# Fitting a minibinder to citrate lyase acyl carrier protein

The surface this binder covers on bacterial citrate lyase acyl carrier protein runs along a helix and spills onto its neighbors, including several loops. It mixes small hydrophobic side chains, such as alanine, valine and cysteine, with leucines, glutamines and charged residues.

Target sequence: MEIVKDAVAGTLESSDALVRIGPSPEPGLHLTLESVVQAQFGEAIEHLARVTLAQLGITQAQIAIDDKGALECVLRARVQAAALRAAGKEPSEWSLPG

The binder is a helical protein of 76 residues that meets this surface with its second and third helices.

Starting binder sequence: SSPVMQKLEKLLKEVDAAAESGNVTGKEILRLFEKMLKIADFLVEERAKLSFKEIREIQKMFDIISKKLVKLAKAQ

In silico complex, binder last:
């Protein structure tokens, strides 16, 4: 899966995370993280994001995460949503009649 | 069970059915991912109403579903 445009998912609300994903001119996953729990869990949050992107087959992107205490399942969901959107895959467009 | 967990249980049944069919498309996998992402939106809204135990059970269910969806996607 290739990242072809900038996209975002999530919010800066308490217990959420804002994830931004875009194209990178350089190979690899270039991740920046700001988290209210940075000192305690920053490595785990970054690892979860990197594993999630690798599982989607993404090997080259710029990623920025601003975490306000998201549960792991929420963080994973935001990374997945931002990645799918940035790859040009908008799931909501397929369900519009509802 | 909580409304969040009820939605996850229903989604798990759909994911398991897709896996058993052996003939799931990439489009169907993306649709199932979207359902999971919408439940995560709902969890953020509902978090304050949930007990610590309920949150732990919900997180475990998200992990199960996420792993199953990734496995389906890799089988494509």

Every structure and every effect on binding described here comes from computation, with no experimental measurement behind it. Each mutant is made from the baseline, meaning the best design so far, and compared with it. Changes are always in the binder, and they carry forward only when a mutant becomes the new baseline.

1. Lys38→Ile replaces a helix 2 lysine that has no lasting contact with the target. Following this change, the complex is predicted to be about equally stable, and the baseline stays. Isoleucine finds no partner either, which suggests that this side chain matters little. Elsewhere, binder Val70 loses its contact with target Gln55 at no evident cost.

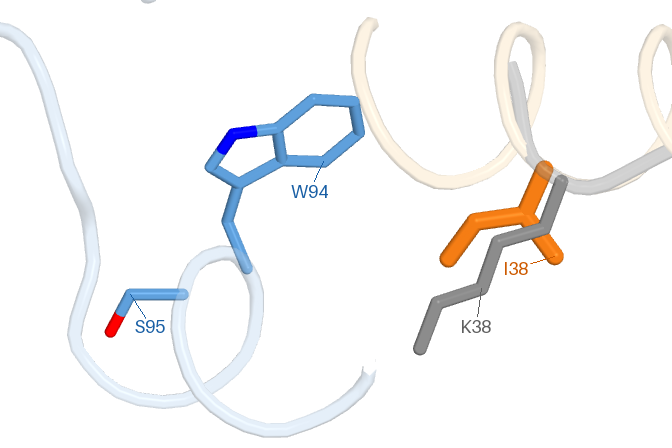
Lys38→Ile near target Trp94 and Ser95, with the old side chain in gray, the new one in orange and target residues in blue. Only one of the repeated predictions is pictured each time, with dashes for its possible hydrogen bonds; the discussion ignores those that don't recur across predictions.

2. Val44→Gln alters a helix 2 valine that rests against target Asp16 and Val74. The change makes predicted binding weaker and is dropped. The mutant cannot be placed reliably on the target, so its contacts are unknown. A plausible reading is that a longer, polar side chain is a poor match for a spot suited to compact, hydrophobic valine.

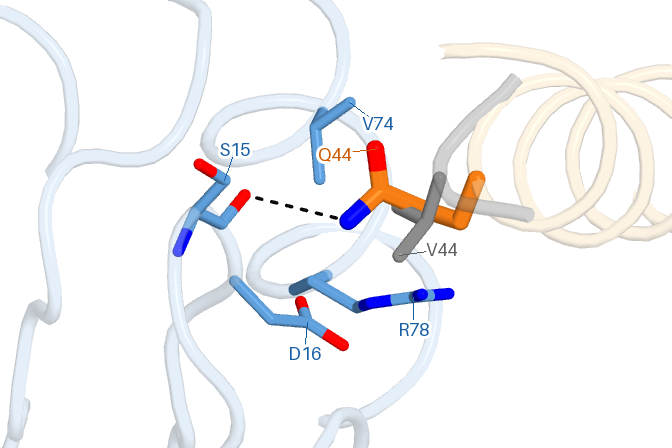
Val44→Gln with target Ser15, Asp16, Val74 and Arg78.

3. Glu34→Leu + Asp41→Tyr replaces two acidic residues on helix 2. Glu34 has no regular partner, while Asp41 forms a salt bridge with target Arg78. The prediction classes this mutant as affinity-reducing, and it is set aside. No dependable bound structure emerges. Losing the charge pair with Arg78 is the likely cause, although the two changes are not separated here.

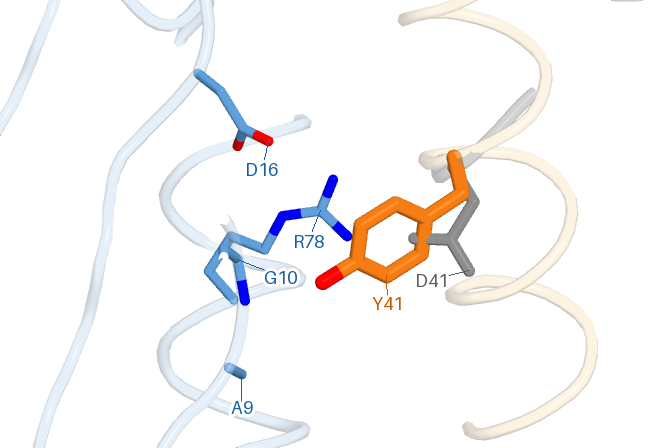
Asp41→Tyr, laid onto the earlier design's pose, with target Ala9, Gly10, Asp16 and Arg78.

4. Leu43→Phe + Arg47→Asp acts farther along helix 2. Leu43 lies against target Leu71 and Val74, while Arg47 touches Leu71 and hydrogen-bonds to target Ser15 and the backbone of Gly69. Against the target, this variant is predicted to perform far worse than the baseline. Its position is uncertain, but phenylalanine may crowd the hydrophobic patch, and aspartate has neither the reach nor the hydrogen bond donors of arginine. Either change could be responsible.

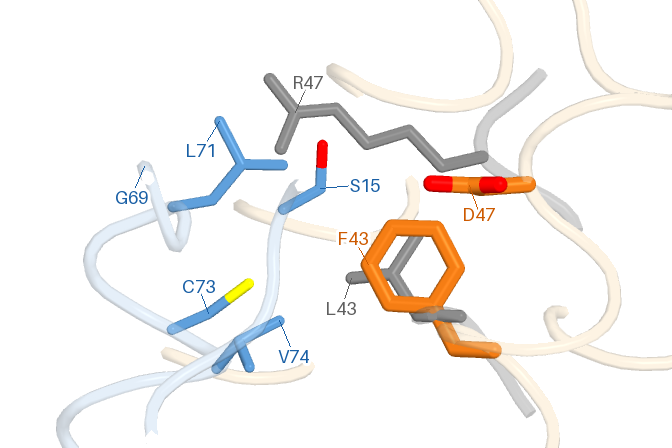
Leu43→Phe + Arg47→Asp with target Ser15, Gly69, Leu71, Cys73 and Val74.

5. Lys38→Asn + Asp41→Glu swaps the unengaged lysine and lengthens the acid that pairs with target Arg78. When binding is computed, the pair hurts it, and the binder has no well-defined placement. Since position 38 tolerates isoleucine, suspicion falls on Glu41. It keeps the negative charge, so the salt bridge may depend on side chain length too, though asparagine at 38 cannot be cleared of blame.

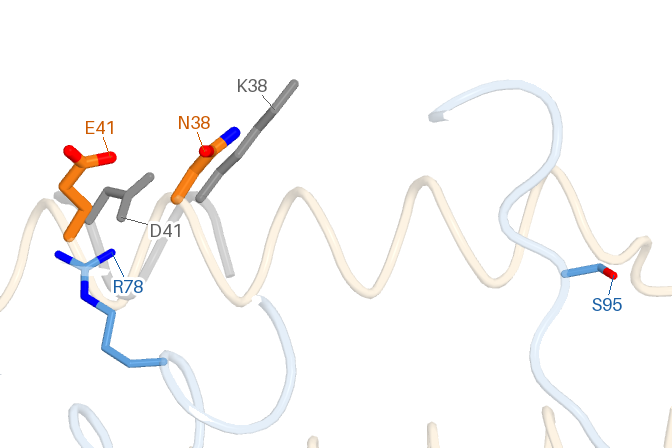
Lys38→Asn + Asp41→Glu with target Arg78 and Ser95.

6. Glu34→Gln removes the charge from a helix 2 residue that makes no consistent target contact. The modelled complex is about as stable as before, so the change is not kept. Glutamine also stays unengaged. The charge at 34 appears dispensable, which fits the idea that the trouble in mutant 3 comes from position 41.

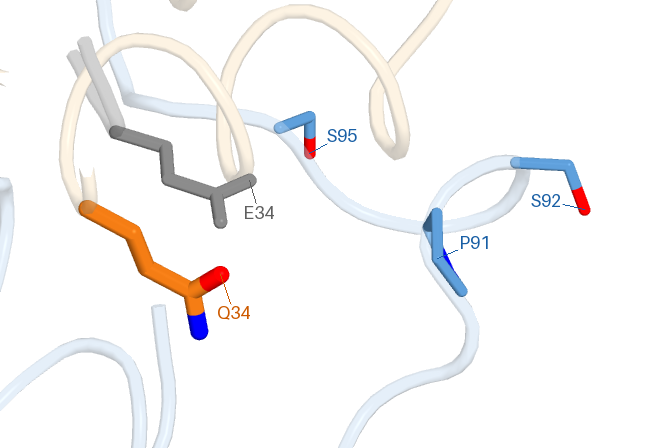
Glu34→Gln with target Pro91, Ser92 and Ser95.

7. Val44→His + Gln59→Leu involves both binding helices. Val44 contacts target Asp16 and Val74, while Gln59, on helix 3, leans on target Leu71 and Cys73 and hydrogen-bonds to the backbone of Glu72. Together the changes make predicted binding much weaker, leaving no trustworthy picture of the complex. Histidine, like glutamine earlier, may be too large and polar for position 44. Leucine at 59 also cannot make a side chain hydrogen bond, so both may contribute.

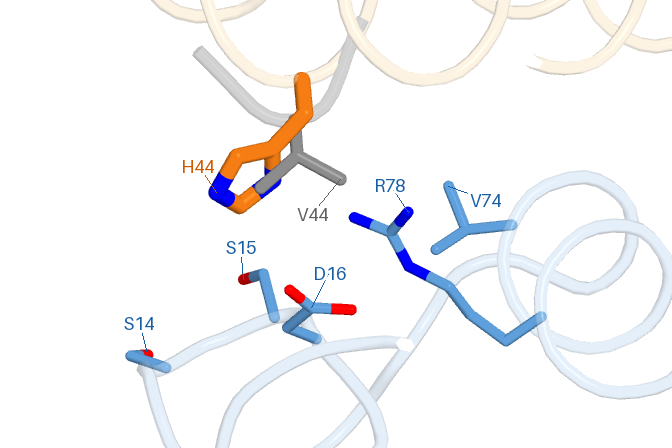
Val44→His with target Ser14, Ser15, Asp16, Val74 and Arg78.

8. Lys27→Asn changes a residue near the start of helix 2 that has no persistent contact with the target. This mutant is classed as affinity-enhancing in the prediction and becomes the baseline. Asparagine makes no steady contact in this model either, so the contacts do not explain the gain.

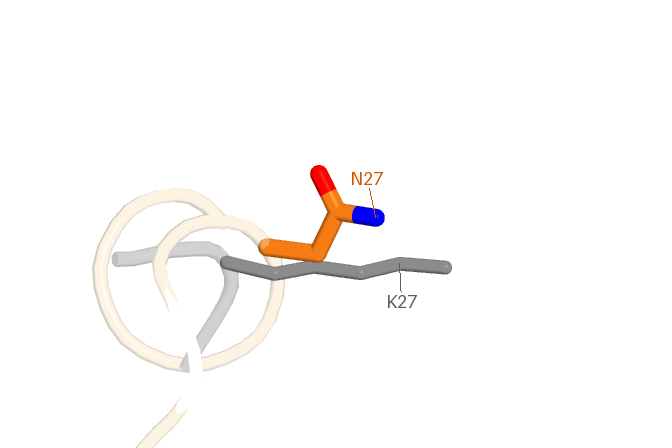
Lys27→Asn, with no target residue close enough to be drawn.

9. Asp63→Gln neutralizes the helix 3 residue that forms a salt bridge with target Arg76. The variant is expected to bind less well than the baseline and is dropped. Glutamine only grazes Arg76, and binder Arg47 loses its packing against target Ser15. A neutral amide probably cannot replace the attraction between opposite charges.

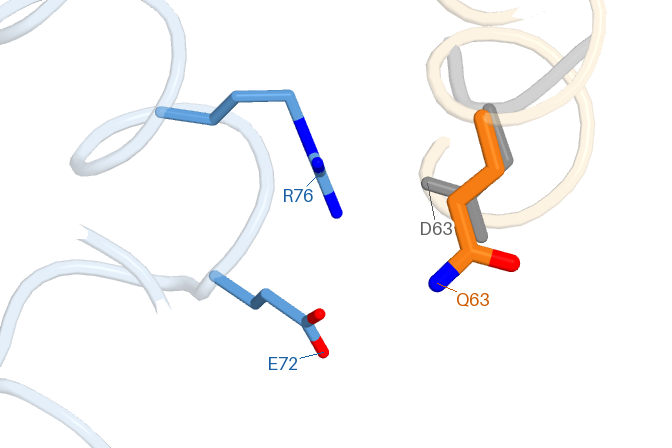
Asp63→Gln with target Glu72 and Arg76.

10. Phe62→Arg replaces a helix 3 aromatic ring that sits against target Cys73. Evaluated computationally, the change hurts binding badly, and no convincing bound arrangement remains. Arginine likely gives up hydrophobic packing while bringing a positive charge close to target Arg76.

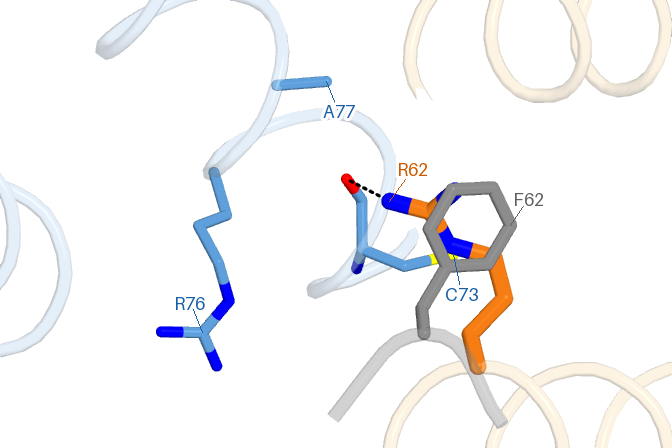
Phe62→Arg with target Cys73, Arg76 and Ala77.

11. Ala40→Tyr + Arg47→Tyr puts two large rings on helix 2. Ala40 just brushes target Val74 and Ala77. Arg47 lies against target Ser15 and Leu71, with hydrogen bonds to Ser15 and the Gly69 backbone. Following these changes, the complex is predicted to be far less stable, and its geometry is unresolved. There may be too little room for tyrosine at 40, and a ring at 47 is unlikely to reproduce arginine's polar contacts.

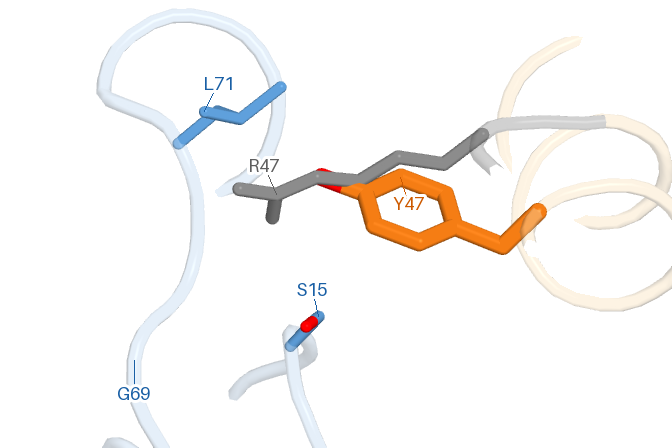
Arg47→Tyr with target Ser15, Gly69 and Leu71.

12. Gly26→Glu + Ser66→Gln lengthens a residue on each binding helix. Gly26 has no stable target contact, and Ser66 hydrogen-bonds to target Gln80. The pair makes predicted binding much stronger, and both join Asn27 in the baseline. Glu26 forms a salt bridge with target Lys89, while Gln66 hydrogen-bonds to target Gln55 and lies along Arg76. Binder Leu30 and Phe33 gain contacts with target Pro91 and Leu84, respectively, though binder Arg47 stops packing against target Ser15. The longer side chains seem to reach partners that were out of range, but neither change can be credited alone.

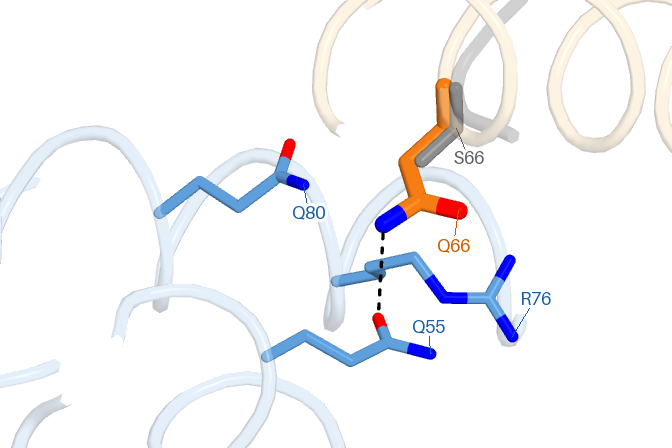
Ser66→Gln with target Gln55, Arg76 and Gln80.

13. Leu37→Tyr enlarges a helix 2 residue that covers target Ala77 and Ala81. The computed classification is affinity-neutral, so the baseline stands. Tyrosine touches target Ala9, Arg78, Ala81 and Arg85, and makes hydrogen bonds to the backbone of target Gly10 and, through its own backbone, to Arg78. Binder Val44 also picks up target Ser15. The wider reach brings no clear benefit, perhaps because it is offset by leaving Ala77 or by partly burying a hydroxyl group.

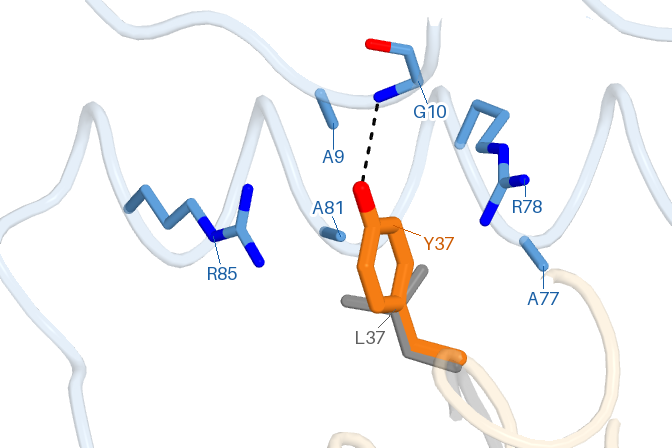
Leu37→Tyr with target Ala9, Gly10, Ala77, Arg78, Ala81 and Arg85.

14. Arg47→Tyr now comes alone, in a baseline where this helix 2 arginine rests on target Leu71. The variant performs far worse than the baseline in the prediction. Tyrosine still meets Leu71 and adds target Ser15, so lost packing does not account for the drop. Arginine's charge or flexibility may be what matters, which would fit the poor results of both double mutants that replace it.

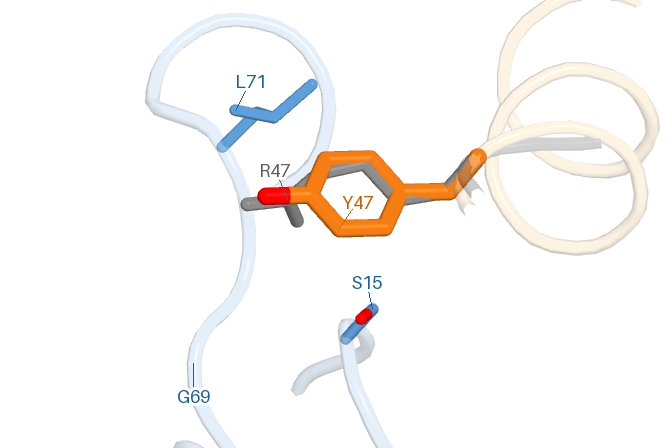
Arg47→Tyr beside target Ser15, Gly69 and Leu71.

15. Asp41→Leu exchanges the helix 2 partner of target Arg78 for a hydrophobic side chain of similar shape. In the calculation, this severely hurts binding, and the binder no longer settles into a clear position. With no second change to share the blame, this is the best evidence that the salt bridge matters. The earlier tyrosine and glutamate mutants are also consistent with a preference for aspartate.

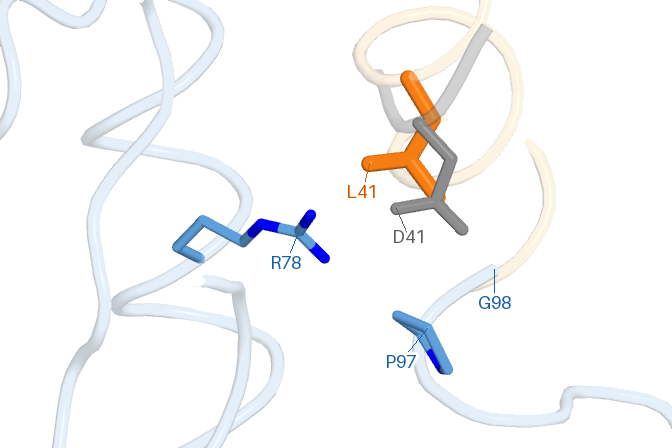
Asp41→Leu with target Arg78, Pro97 and Gly98.

16. Leu37→Phe returns to the helix 2 leucine over target Ala77 and Ala81. Following this change, the complex is predicted to be more stable, and Phe37 enters the baseline. The ring keeps both alanines and extends to target Gln80 and Leu84. Binder Glu34 gains a salt bridge with target Arg85, and binder Arg47 regains target Ser15. The small alanines probably leave a shallow surface that a plain ring covers well, whereas the tyrosine in mutant 13 takes up a different set of neighbors.

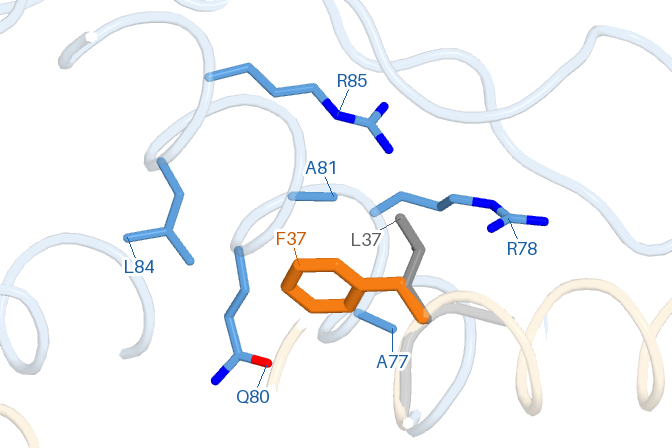
Leu37→Phe with target Ala77, Arg78, Gln80, Ala81, Leu84 and Arg85.

17. Phe37→Tyr + Lys74→Thr adds a hydroxyl to the ring covering target Ala77, Gln80, Ala81 and Leu84, and shortens a helix 3 residue lying against target Gln55. The changes make modelled binding weaker, and neither is kept. Tyrosine retains the ring's neighbors, but threonine hardly reaches Gln55. Binder Gln66 switches its hydrogen bond from target Gln80, its partner in the current baseline, to Gln55, and binder Gln59 loses its bond to the backbone of target Cys73. The hydroxyl, the shorter side chain or both could be at fault.

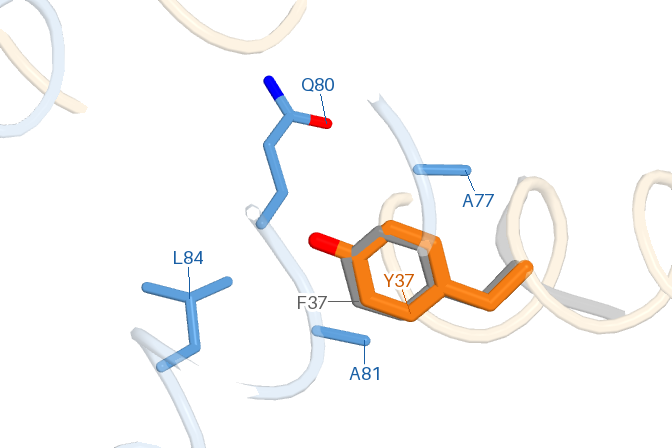
Phe37→Tyr with target Ala77, Gln80, Ala81 and Leu84.

18. Glu34→Asp + Phe42→Val shrinks two helix 2 residues. Glu34 now pairs with target Arg85 and touches Pro91, while Phe42 has no sustained target contact. The mutant is predicted to be affinity-neutral, leaving the baseline in place. Aspartate keeps Pro91 but loses the salt bridge, and valine stays unengaged. Unless the changes offset each other, the bridge to Arg85 seems to add little.

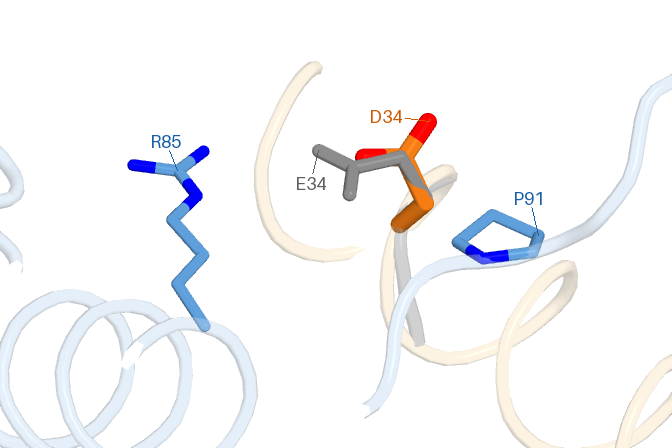
Glu34→Asp with target Arg85 and Pro91.

The best design overall is mutant 16, which carries Gly26→Glu + Lys27→Asn + Leu37→Phe + Ser66→Gln. It is predicted to bind far better than the starting design, and its interface is modelled with confidence.

Final binder sequence: SSPVMQKLEKLLKEVDAAAESGNVTENEILRLFEKMFKIADFLVEERAKLSFKEIREIQKMFDIIQKKLVKLAKAQ

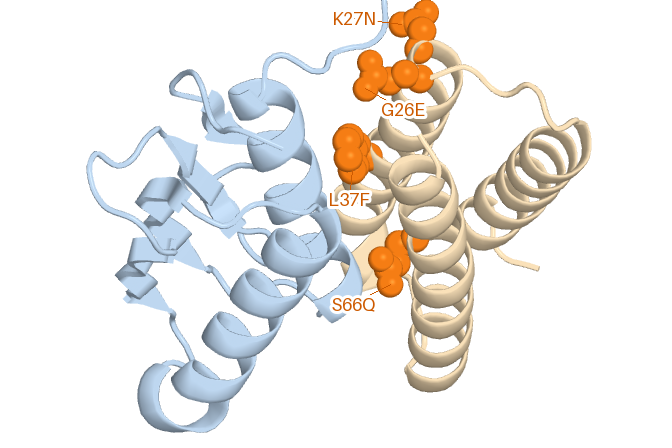
The whole final complex, with the target in pale blue, the binder in pale orange and the side chains that differ from the start as orange spheres.

For this target, the predictions favor a hydrophobic center with well-placed charges around it. Binder Phe37 covers target Ala77 and Ala81, Phe62 meets target Cys73, and compact Val44 sits against target Val74. Binder Leu30, Phe33, Leu43 and Ile55 extend that packing, and Gln59 adds hydrogen bonds to the target backbone, though none of these is tested alone. Among the charges, the predictions favor aspartate at binder positions 41 and 63, facing target Arg78 and Arg76, and arginine at 47, beside target Ser15 and Leu71.

Toward the edges, the favored combination is glutamate at 26, reaching target Lys89, together with glutamine at 66, beside target Arg76 and Gln80. Asparagine is preferred to lysine at 27, and in the final model it hydrogen-bonds to the backbone of target Ser92. Binder positions 34, 38 and 42 appear to allow some variation. The predictions argue against replacing Arg47 or either paired aspartate, putting a larger polar residue at 44, or placing a positive charge at 62. They also caution against judging a change by its contacts alone, since tyrosine at 37 touches more of the target than leucine does without improving predicted binding.